Engineer: Which surface does the binder cover on this glycolipid transfer protein domain-containing protein from Agaricomycetes?

Analyst: A largely helical, hydrophobic one, rich in aromatic and small aliphatic side chains. Two helices of the 65-residue minibinder lie against it.

Engineer: Here is the target: MSAYTRAPQKVRARYDAAPEKSATLEQLVINEKGEKKRTATEGLLWLLRGLSFTCKALQSAQANPTEELSAAFSKAYEATLKKFHNFVVKGIFSVAMKACPYRADFYSKLASDPTGGPSVPADKLNEELNNWLSALDNIVRRLEKFYEEGGHNKGF

And the starting binder: SPSLSFLIAFLKQIKKMGGKPTKEIKRSFYRLARSSGDEEAIEVVEEFFKDDDPEEVEKFRKLVQ

Backbone model:
Amino acid sequence: MSAYTRAPQKVRARYDAAPEKSATLEQLVINEKGEKKRTATEGLLWLLRGLSFTCKALQSAQANPTEELSAAFSKAYEATLKKFHNFVVKGIFSVAMKACPYRADFYSKLASDPTGGPSVPADKLNEELNNWLSALDNIVRRLEKFYEEGGHNKGF
Amino acid sequence: SPSLSFLIAFLKQIKKMGGKPTKEIKRSFYRLARSSGDEEAIEVVEEFFKDDDPEEVEKFRKLVQ
């Protein structure tokens, strides 16, 4: 299991070690400042990078009703993650994006009730997805600004 | 590598979204990973396909050697 899939665990471990000092995600990062090994800071940064990528991709798909997910994620990749990846990882990501489901299948799955009840109407699904993406975008931008202004992204 | 751990999470997200890579896409993943000589890249590809069919995964490993 690589370091990225452990990012939430790294943040949780720092919180559990000093819960009284880690009331917010920003406080977790500040509490590690000056330490030799900033495990939670690094893990949260990569989580933010991944969330920014996903958020931009789904926002693009929402704003462009005929755009397939592979195109939306490819554009998001260029905007968010590509600069942090070597050519091997870039190649694997390029192929991975071709495995995205068709837009119609993805949205049908999102609308589905796993218990077999009625599907969510398209207008309600779009509204709820846009609200969720907007909330995520606000959190990601707040934390990205915090990282940049405090220099917490240096060395990662 | 932190960037490779995100790749694993993204591949898992694609599967949750209903993505179903073809045999040719799987072959492309293995060839890219093997050509790099990067063991973490190989682990990423193996993690992505671990639940599909272990015998099929082994066949792809042999094909791209």
């Amino acid at each position: 299991m690589s370091a990225y899939t452990r990012a939430p665990q790294k943040v949780r471990a720092r919180y559990d070690a000093a819960p009284e000092k880690s009331a917010t995600l920003e406080q977790l990062v500040i509490n590690e400042k000056g330490e030799k090994k900033r495990t939670a800071t690094e893990g949260l940064l990569w989580l933010l990078r991944g969330l920014s990528f996903t958020c931009k991709a789904l926002q693009s798909a929402q704003a462009n009703p005929t755009e397939e997910l592979s195109a939306a994620f490819s554009k998001a990749y260029e905007a968010t993650l590509k600069k942090f990846h070597n050519f091997v990882v870039k190649g694997i990501f390029s192929v991975a994006m071709k495995a995205c489901p068709y837009r119609a299948d993805f949205y049908s799955k999102l609308a589905s009730d796993p218990t077999g009840g009625p599907s969510v109407p398209a207008d309600k699904l779009n509204e709820e997805l846009n609200n969720w993406l907007s909330a995520l975008d606000n959190i990601v931008r707040r934390l990205e600004k915090f990282y940049e202004e405090g220099g917490h992204n240096k060395g990662f | 590598s932190p960037s490779l751990s995100f790749l694993i999470a993204f591949l898992k997200q694609i599967k949750k979204m209903g993505g179903k890579p073809t045999k040719e896409i799987k072959r492309s993943f293995y060839r890219l990973a093997r050509s790099s000589g990067d063991e973490e890249a190989i682990e990423v590809v193996e993690e992505f396909f671990k639940d599909d069919d272990p015998e099929e995964v082994e066949k792809f490993r042999k094909l791209v050697q």

Analyst: Every structure and outcome here is a computed prediction rather than a measurement. Each step is compared with the parent, the best design so far, and only an improvement replaces it.

Engineer: We begin with Met17Tyr. In the binder's first helix, Met17 rests against target Phe73, Pro101 and Phe106. What happens?

Analyst: Predicted affinity is much higher, and this becomes the parent. Tyr17 keeps Phe106 and trades the other two for Lys109 and Leu110. Binder Lys16 loses a backbone hydrogen bond to Lys109, and Ser3 shifts from target Trp46 to Val89. The broad ring probably suits the nonpolar surface here, which includes the lysine's hydrocarbon stem.

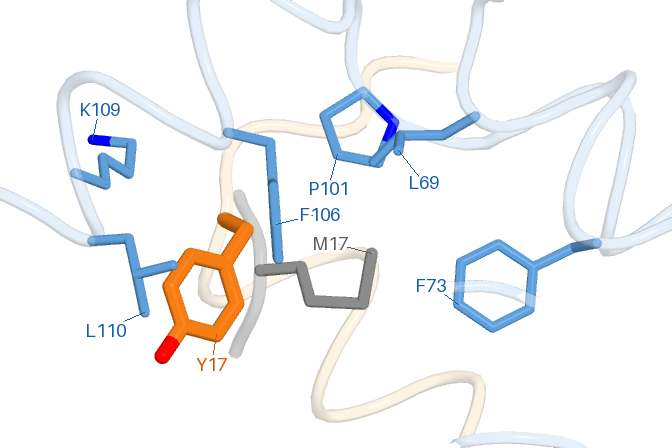
Met17Tyr near target Phe106, Lys109 and Leu110, with the old side chain gray, the new one orange and target residues blue. These views use one predicted model apiece and draw its polar contacts as dashes; only those that persist from model to model count as bonds in the text.

Engineer: What about Lys50Ala, in a binder loop with no lasting target contact?

Analyst: It is predicted to be deleterious. Ala50 makes no lasting contact either, so the interface offers no explanation.

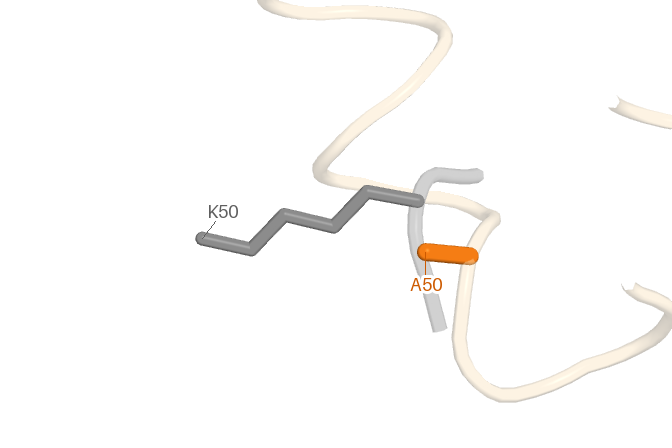
Lys50Ala, with no target residue near enough to draw.

Engineer: Binder Lys20, also in a loop, only grazes target Ala99. How does Lys20Arg fare?

Analyst: The modelled interaction gets weaker. Arginine keeps the positive charge and the same marginal contact, leaving the cause unclear.

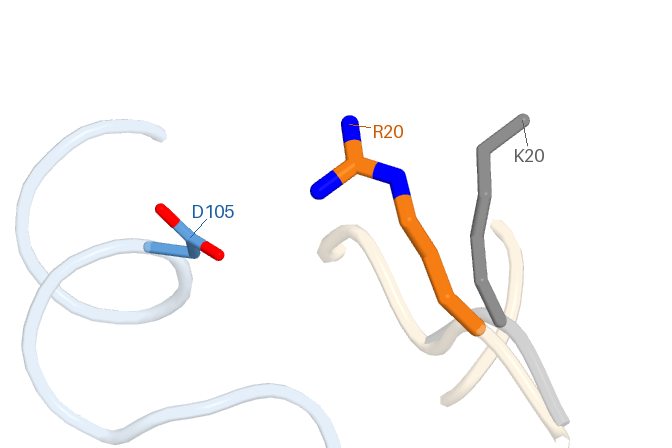
Lys20Arg beside target Asp105.

Engineer: Phe6, in the binder's first helix, lies against target Gly50, Phe53, Leu81 and Phe93. What does Phe6Ile do?

Analyst: It is expected to hurt. Ile6 exchanges Phe53 for Trp46, and binder Ser3 and Leu4 both come off target Val89. The smaller, branched side chain may give up aromatic packing for too little in return.

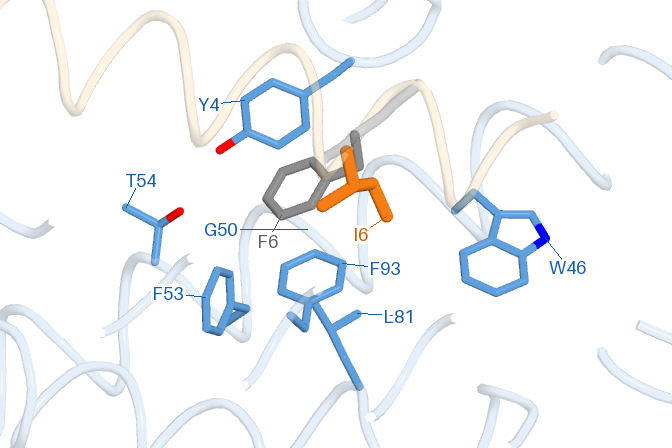
Phe6Ile among target Trp46, Gly50, Phe53, Leu81 and Phe93.

Engineer: And Pro2Val? That proline starts the binder's first helix and leans on target Trp46.

Analyst: Predicted affinity is far lower. Val2 still meets Trp46, and binder Lys16 regains its hydrogen bond, but Ser3 leaves target Val89. Proline's rigid ring may set the start of the helix in a way valine cannot.

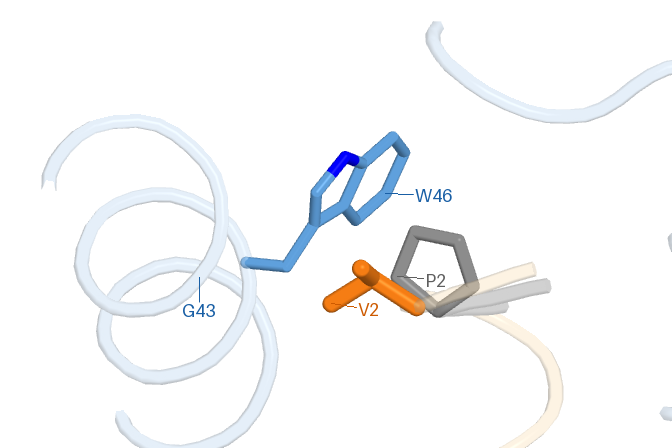
Pro2Val near target Gly43 and Trp46.

Engineer: Next door, binder Ser3 touches target Val89. What comes of Ser3Lys?

Analyst: The modelled interaction gets much weaker. Lys3 lies against Trp46 instead. Binder Pro2 gains target Glu42, but Phe6 loses Phe93 and Phe10 loses Ala96. A long, charged side chain seems to disturb how the helix sits.

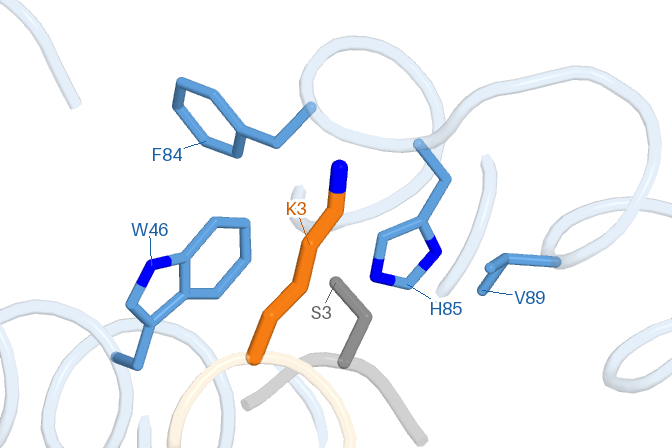
Ser3Lys with target Trp46, Phe84, His85 and Val89.

Engineer: In the binder's second helix, Phe29 covers target Ile92, Val95 and Ala96. How about Phe29Asn?

Analyst: That is predicted to be strongly deleterious. Asn29 retains only Val95, and binder Ser3 and Leu4 slip off target Val89. A short polar amide is probably a poor cover for this hydrophobic patch.

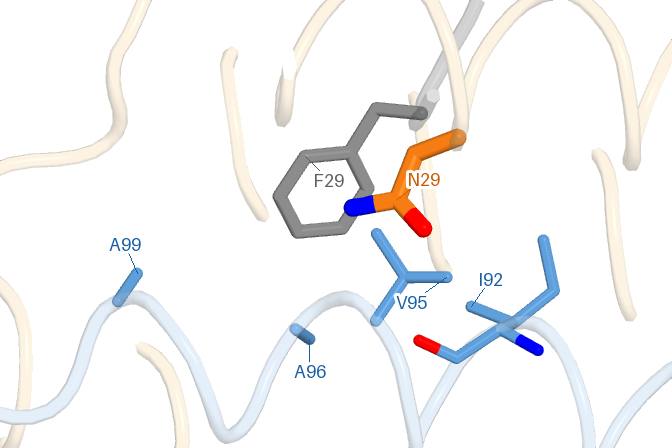
Phe29Asn facing target Ile92, Val95, Ala96 and Ala99.

Engineer: Ser3Gly removes the binder side chain that meets target Val89. What is the result?

Analyst: It is expected to hurt a great deal. Gly3 loses Val89 and merely brushes Trp46. Glycine offers nothing to pack with and tends to loosen helices. Taken with lysine, this suggests the site wants a side chain, but a compact one.

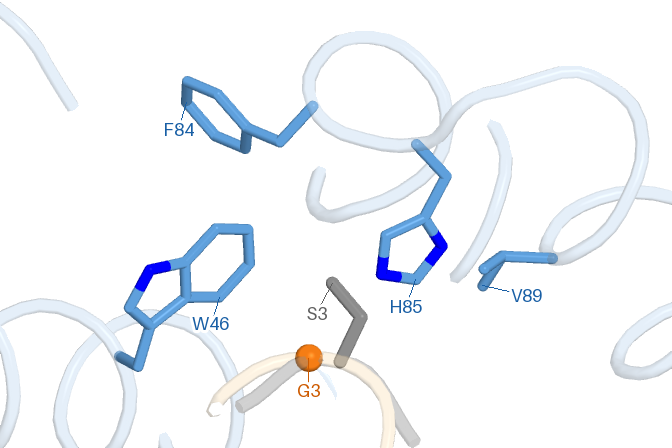
Ser3Gly with target Trp46, Phe84, His85 and Val89.

Engineer: What does Phe6Leu do, replacing the binder ring that contacts target Gly50, Phe53, Leu81 and Phe93?

Analyst: Predicted affinity is lower. Leu6 keeps Gly50 and Leu81 and reaches the target's Tyr4 and Trp46, but loses both phenylalanines. As with isoleucine, the new nonpolar contacts apparently fail to repay what the ring provides.

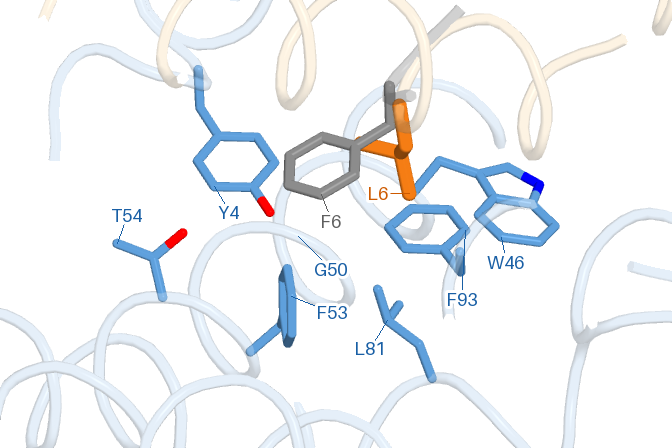
Phe6Leu among target Tyr4, Trp46, Gly50, Phe53, Leu81 and Phe93.

Engineer: And Phe6Gln, starting from the same ring and the same target neighbors?

Analyst: This is predicted to be beneficial, so it joins Tyr17 in the parent. Gln6 hydrogen-bonds to target His85 and the backbone of Trp46, while resting against Trp46 and Leu81. Binder Ser3 also gains His85. Glutamine gives up the phenylalanine contacts too, but its amide finds polar partners that isoleucine and leucine cannot use, which likely makes the difference.

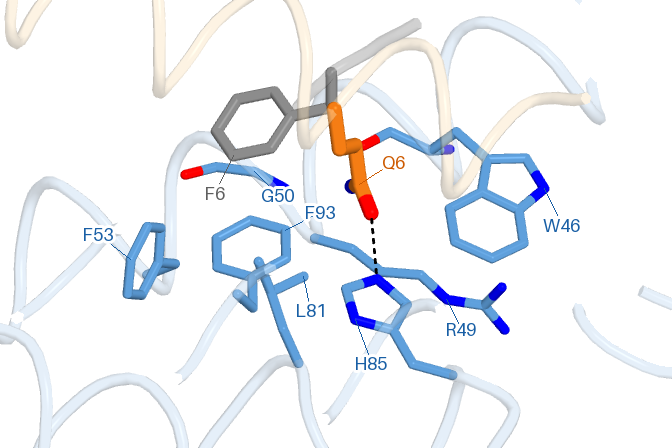
Phe6Gln with target Trp46, Phe53, Leu81, His85 and Phe93.

Engineer: Ile14, further along that binder helix, contacts target Ala96, Ala99 and Cys100. What about Ile14Leu?

Analyst: The modelled interaction gets weaker. Leu14 touches the same residues, though binder Leu11 loses Ala96. The two side chains are isomers, so the branch position may matter against this surface of small residues.

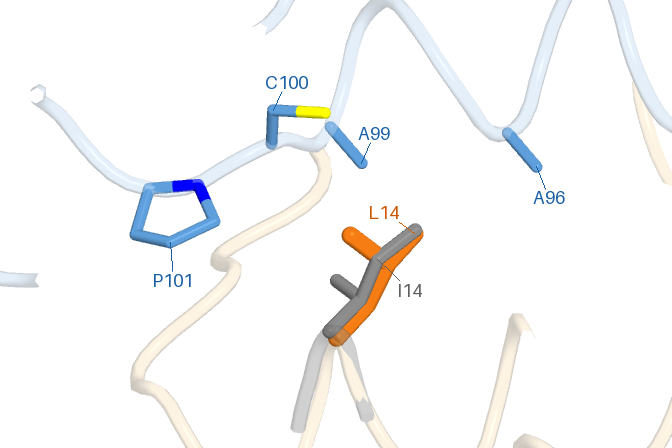
Ile14Leu against target Ala96, Ala99, Cys100 and Pro101.

Engineer: Binder Leu4, near the start of the helix, sits on target Val89. How does Leu4Tyr do?

Analyst: Predicted affinity is higher, and the mutation is carried forward. The binder's new Tyr4 has the same partner, so the contacts alone don't explain the gain. Its ring may cover Val89 more fully while the hydroxyl tolerates solvent.

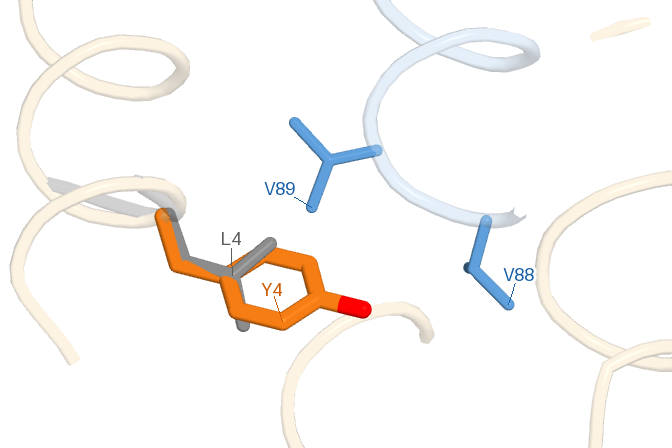
Leu4Tyr beside target Val88 and Val89.

Engineer: Glu39, in the binder's third helix, has no persistent contact with the target. What does Glu39Pro change?

Analyst: It is predicted to be neutral, so the parent keeps glutamate. Pro39 also stays off the target. Proline often disrupts helices, but this position appears to tolerate it.

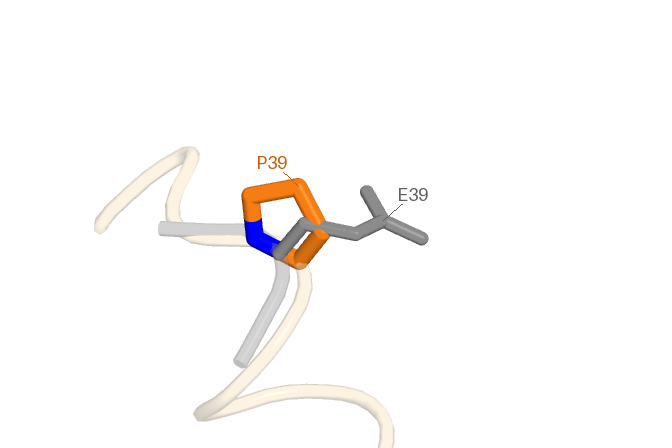
Glu39Pro, with no target residue in drawing range.

Engineer: What about Ile14Leu now that the parent carries Tyr4? Binder Ile14 still meets target Ala96, Ala99 and Cys100.

Analyst: It is again expected to hurt. Leu14 keeps those partners, and binder Ala9 gains the target's Tyr4. Binder Leu11 loses nothing this time, so its earlier loss cannot explain both results. A subtle preference for isoleucine's shape is more plausible.

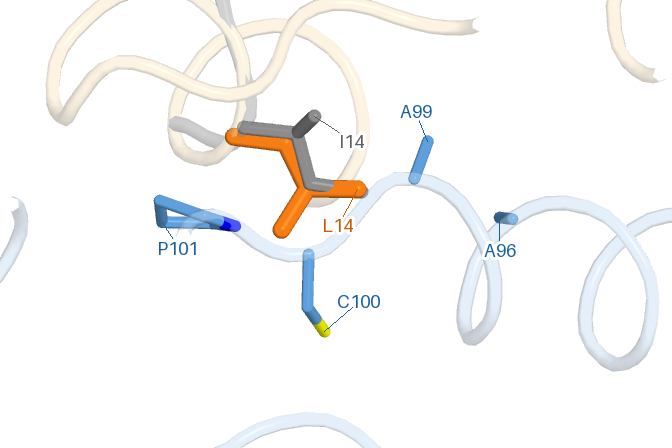
Ile14Leu in the Tyr4-bearing binder, against target Ala96, Ala99, Cys100 and Pro101.

Engineer: Binder Phe10 nestles among target Phe53, Phe73, Phe93, Ala96 and Met97. What is the effect of Phe10Tyr?

Analyst: It is predicted to be deleterious. Tyr10 has the same neighbors, while binder Ile14 loses target Cys100. The added hydroxyl probably crowds this nonpolar pocket or is buried without a hydrogen-bond partner.

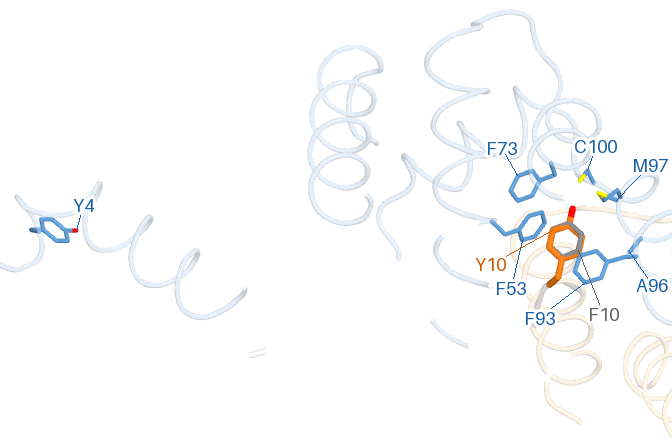
Phe10Tyr among target Phe53, Phe73, Phe93, Ala96 and Met97.

Engineer: How about Phe29Leu, where the binder's ring spans target Ile92, Val95 and Ala96?

Analyst: Predicted affinity is about the same, and phenylalanine stays. Leu29 holds Ile92 and Val95 but not Ala96, while binder Ile25 picks up target Ala99. The patch seems to need hydrophobic bulk without requiring a ring.

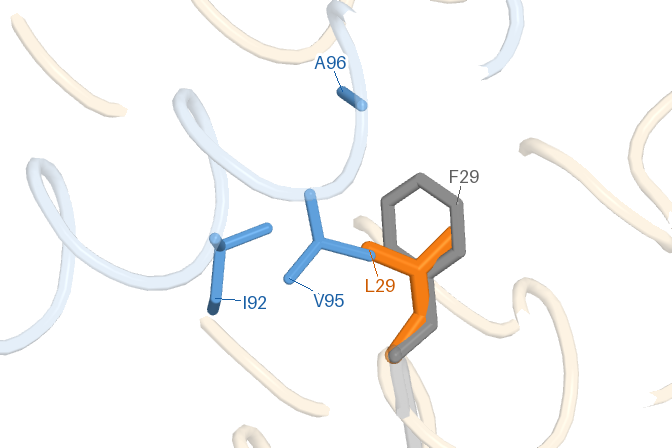
Phe29Leu facing target Ile92, Val95 and Ala96.

Engineer: And Phe29Arg, over those same target residues?

Analyst: The modelled interaction gets far weaker. Arg29 reaches all of them, and binder Ile25 gains target Ala99, though Leu32 loses Val95. The likely cost is holding a charged group against a nonpolar patch. Alongside asparagine and leucine, this suggests that chemistry matters more here than simply touching the same residues.

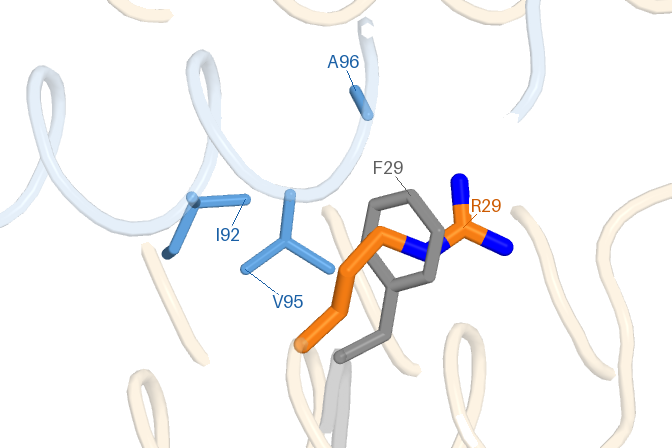
Phe29Arg facing target Ile92, Val95 and Ala96.

Engineer: One turn along the binder's second helix, Leu32 contacts target Gly91, Ile92 and Val95. What does Leu32Phe do?

Analyst: It is predicted to be neutral and is not kept. Phe32 gains Phe87 and Val88 but gives up Val95. Binder Asp38 also reaches target Val88, while Ile14 loses Cys100. The gains and losses may simply cancel.

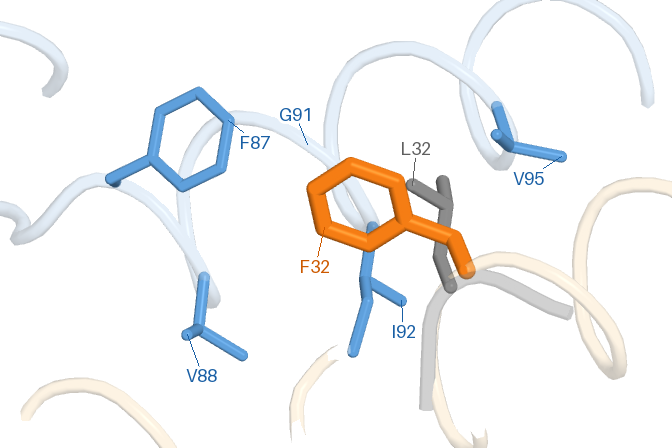
Leu32Phe with target Phe87, Val88, Gly91, Ile92 and Val95.

Engineer: Which design comes out best overall?

Analyst: The one carrying Leu4Tyr+Phe6Gln+Met17Tyr. Its interface is modelled with confidence, and its predicted affinity is much higher than that of the starting binder.

Its sequence is: SPSYSQLIAFLKQIKKYGGKPTKEIKRSFYRLARSSGDEEAIEVVEEFFKDDDPEEVEKFRKLVQ

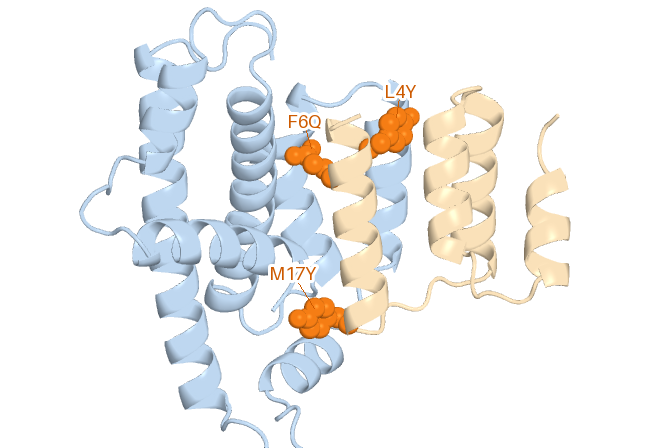
The final complex, with the target pale blue, the binder pale orange and the side chains that differ from the start shown as orange spheres.

Engineer: So what does this target want from a binder?

Analyst: The predictions favor a hydrophobic center with a precisely placed polar side chain near one end. In the binder's first helix, Phe10 fills the target's phenylalanine-rich pocket, and Ile14 fits against Ala96, Ala99 and Cys100. Leu7 and Leu11 add nonpolar contacts, though neither is varied here. Tyr17, the largest predicted gain, covers target Phe106, Lys109 and Leu110.

Near the start of that helix, the predictions favor Pro2 against target Trp46, compact Ser3 and aromatic Tyr4 at target Val89, and Gln6 for hydrogen bonds to target His85 and the Trp46 backbone. In the second helix, binder positions 29 and 32 cover the patch around target Ile92, and either phenylalanine or leucine serves at each.

The predictions most strongly disfavor polar or charged side chains at binder position 29, lysine or glycine at 3, and valine at 2. They also argue against isoleucine or leucine at 6, a hydroxyl on the ring at 10, and leucine at 14. The binder's loop residues Lys20 and Lys50 are best kept too, although their contacts don't show why.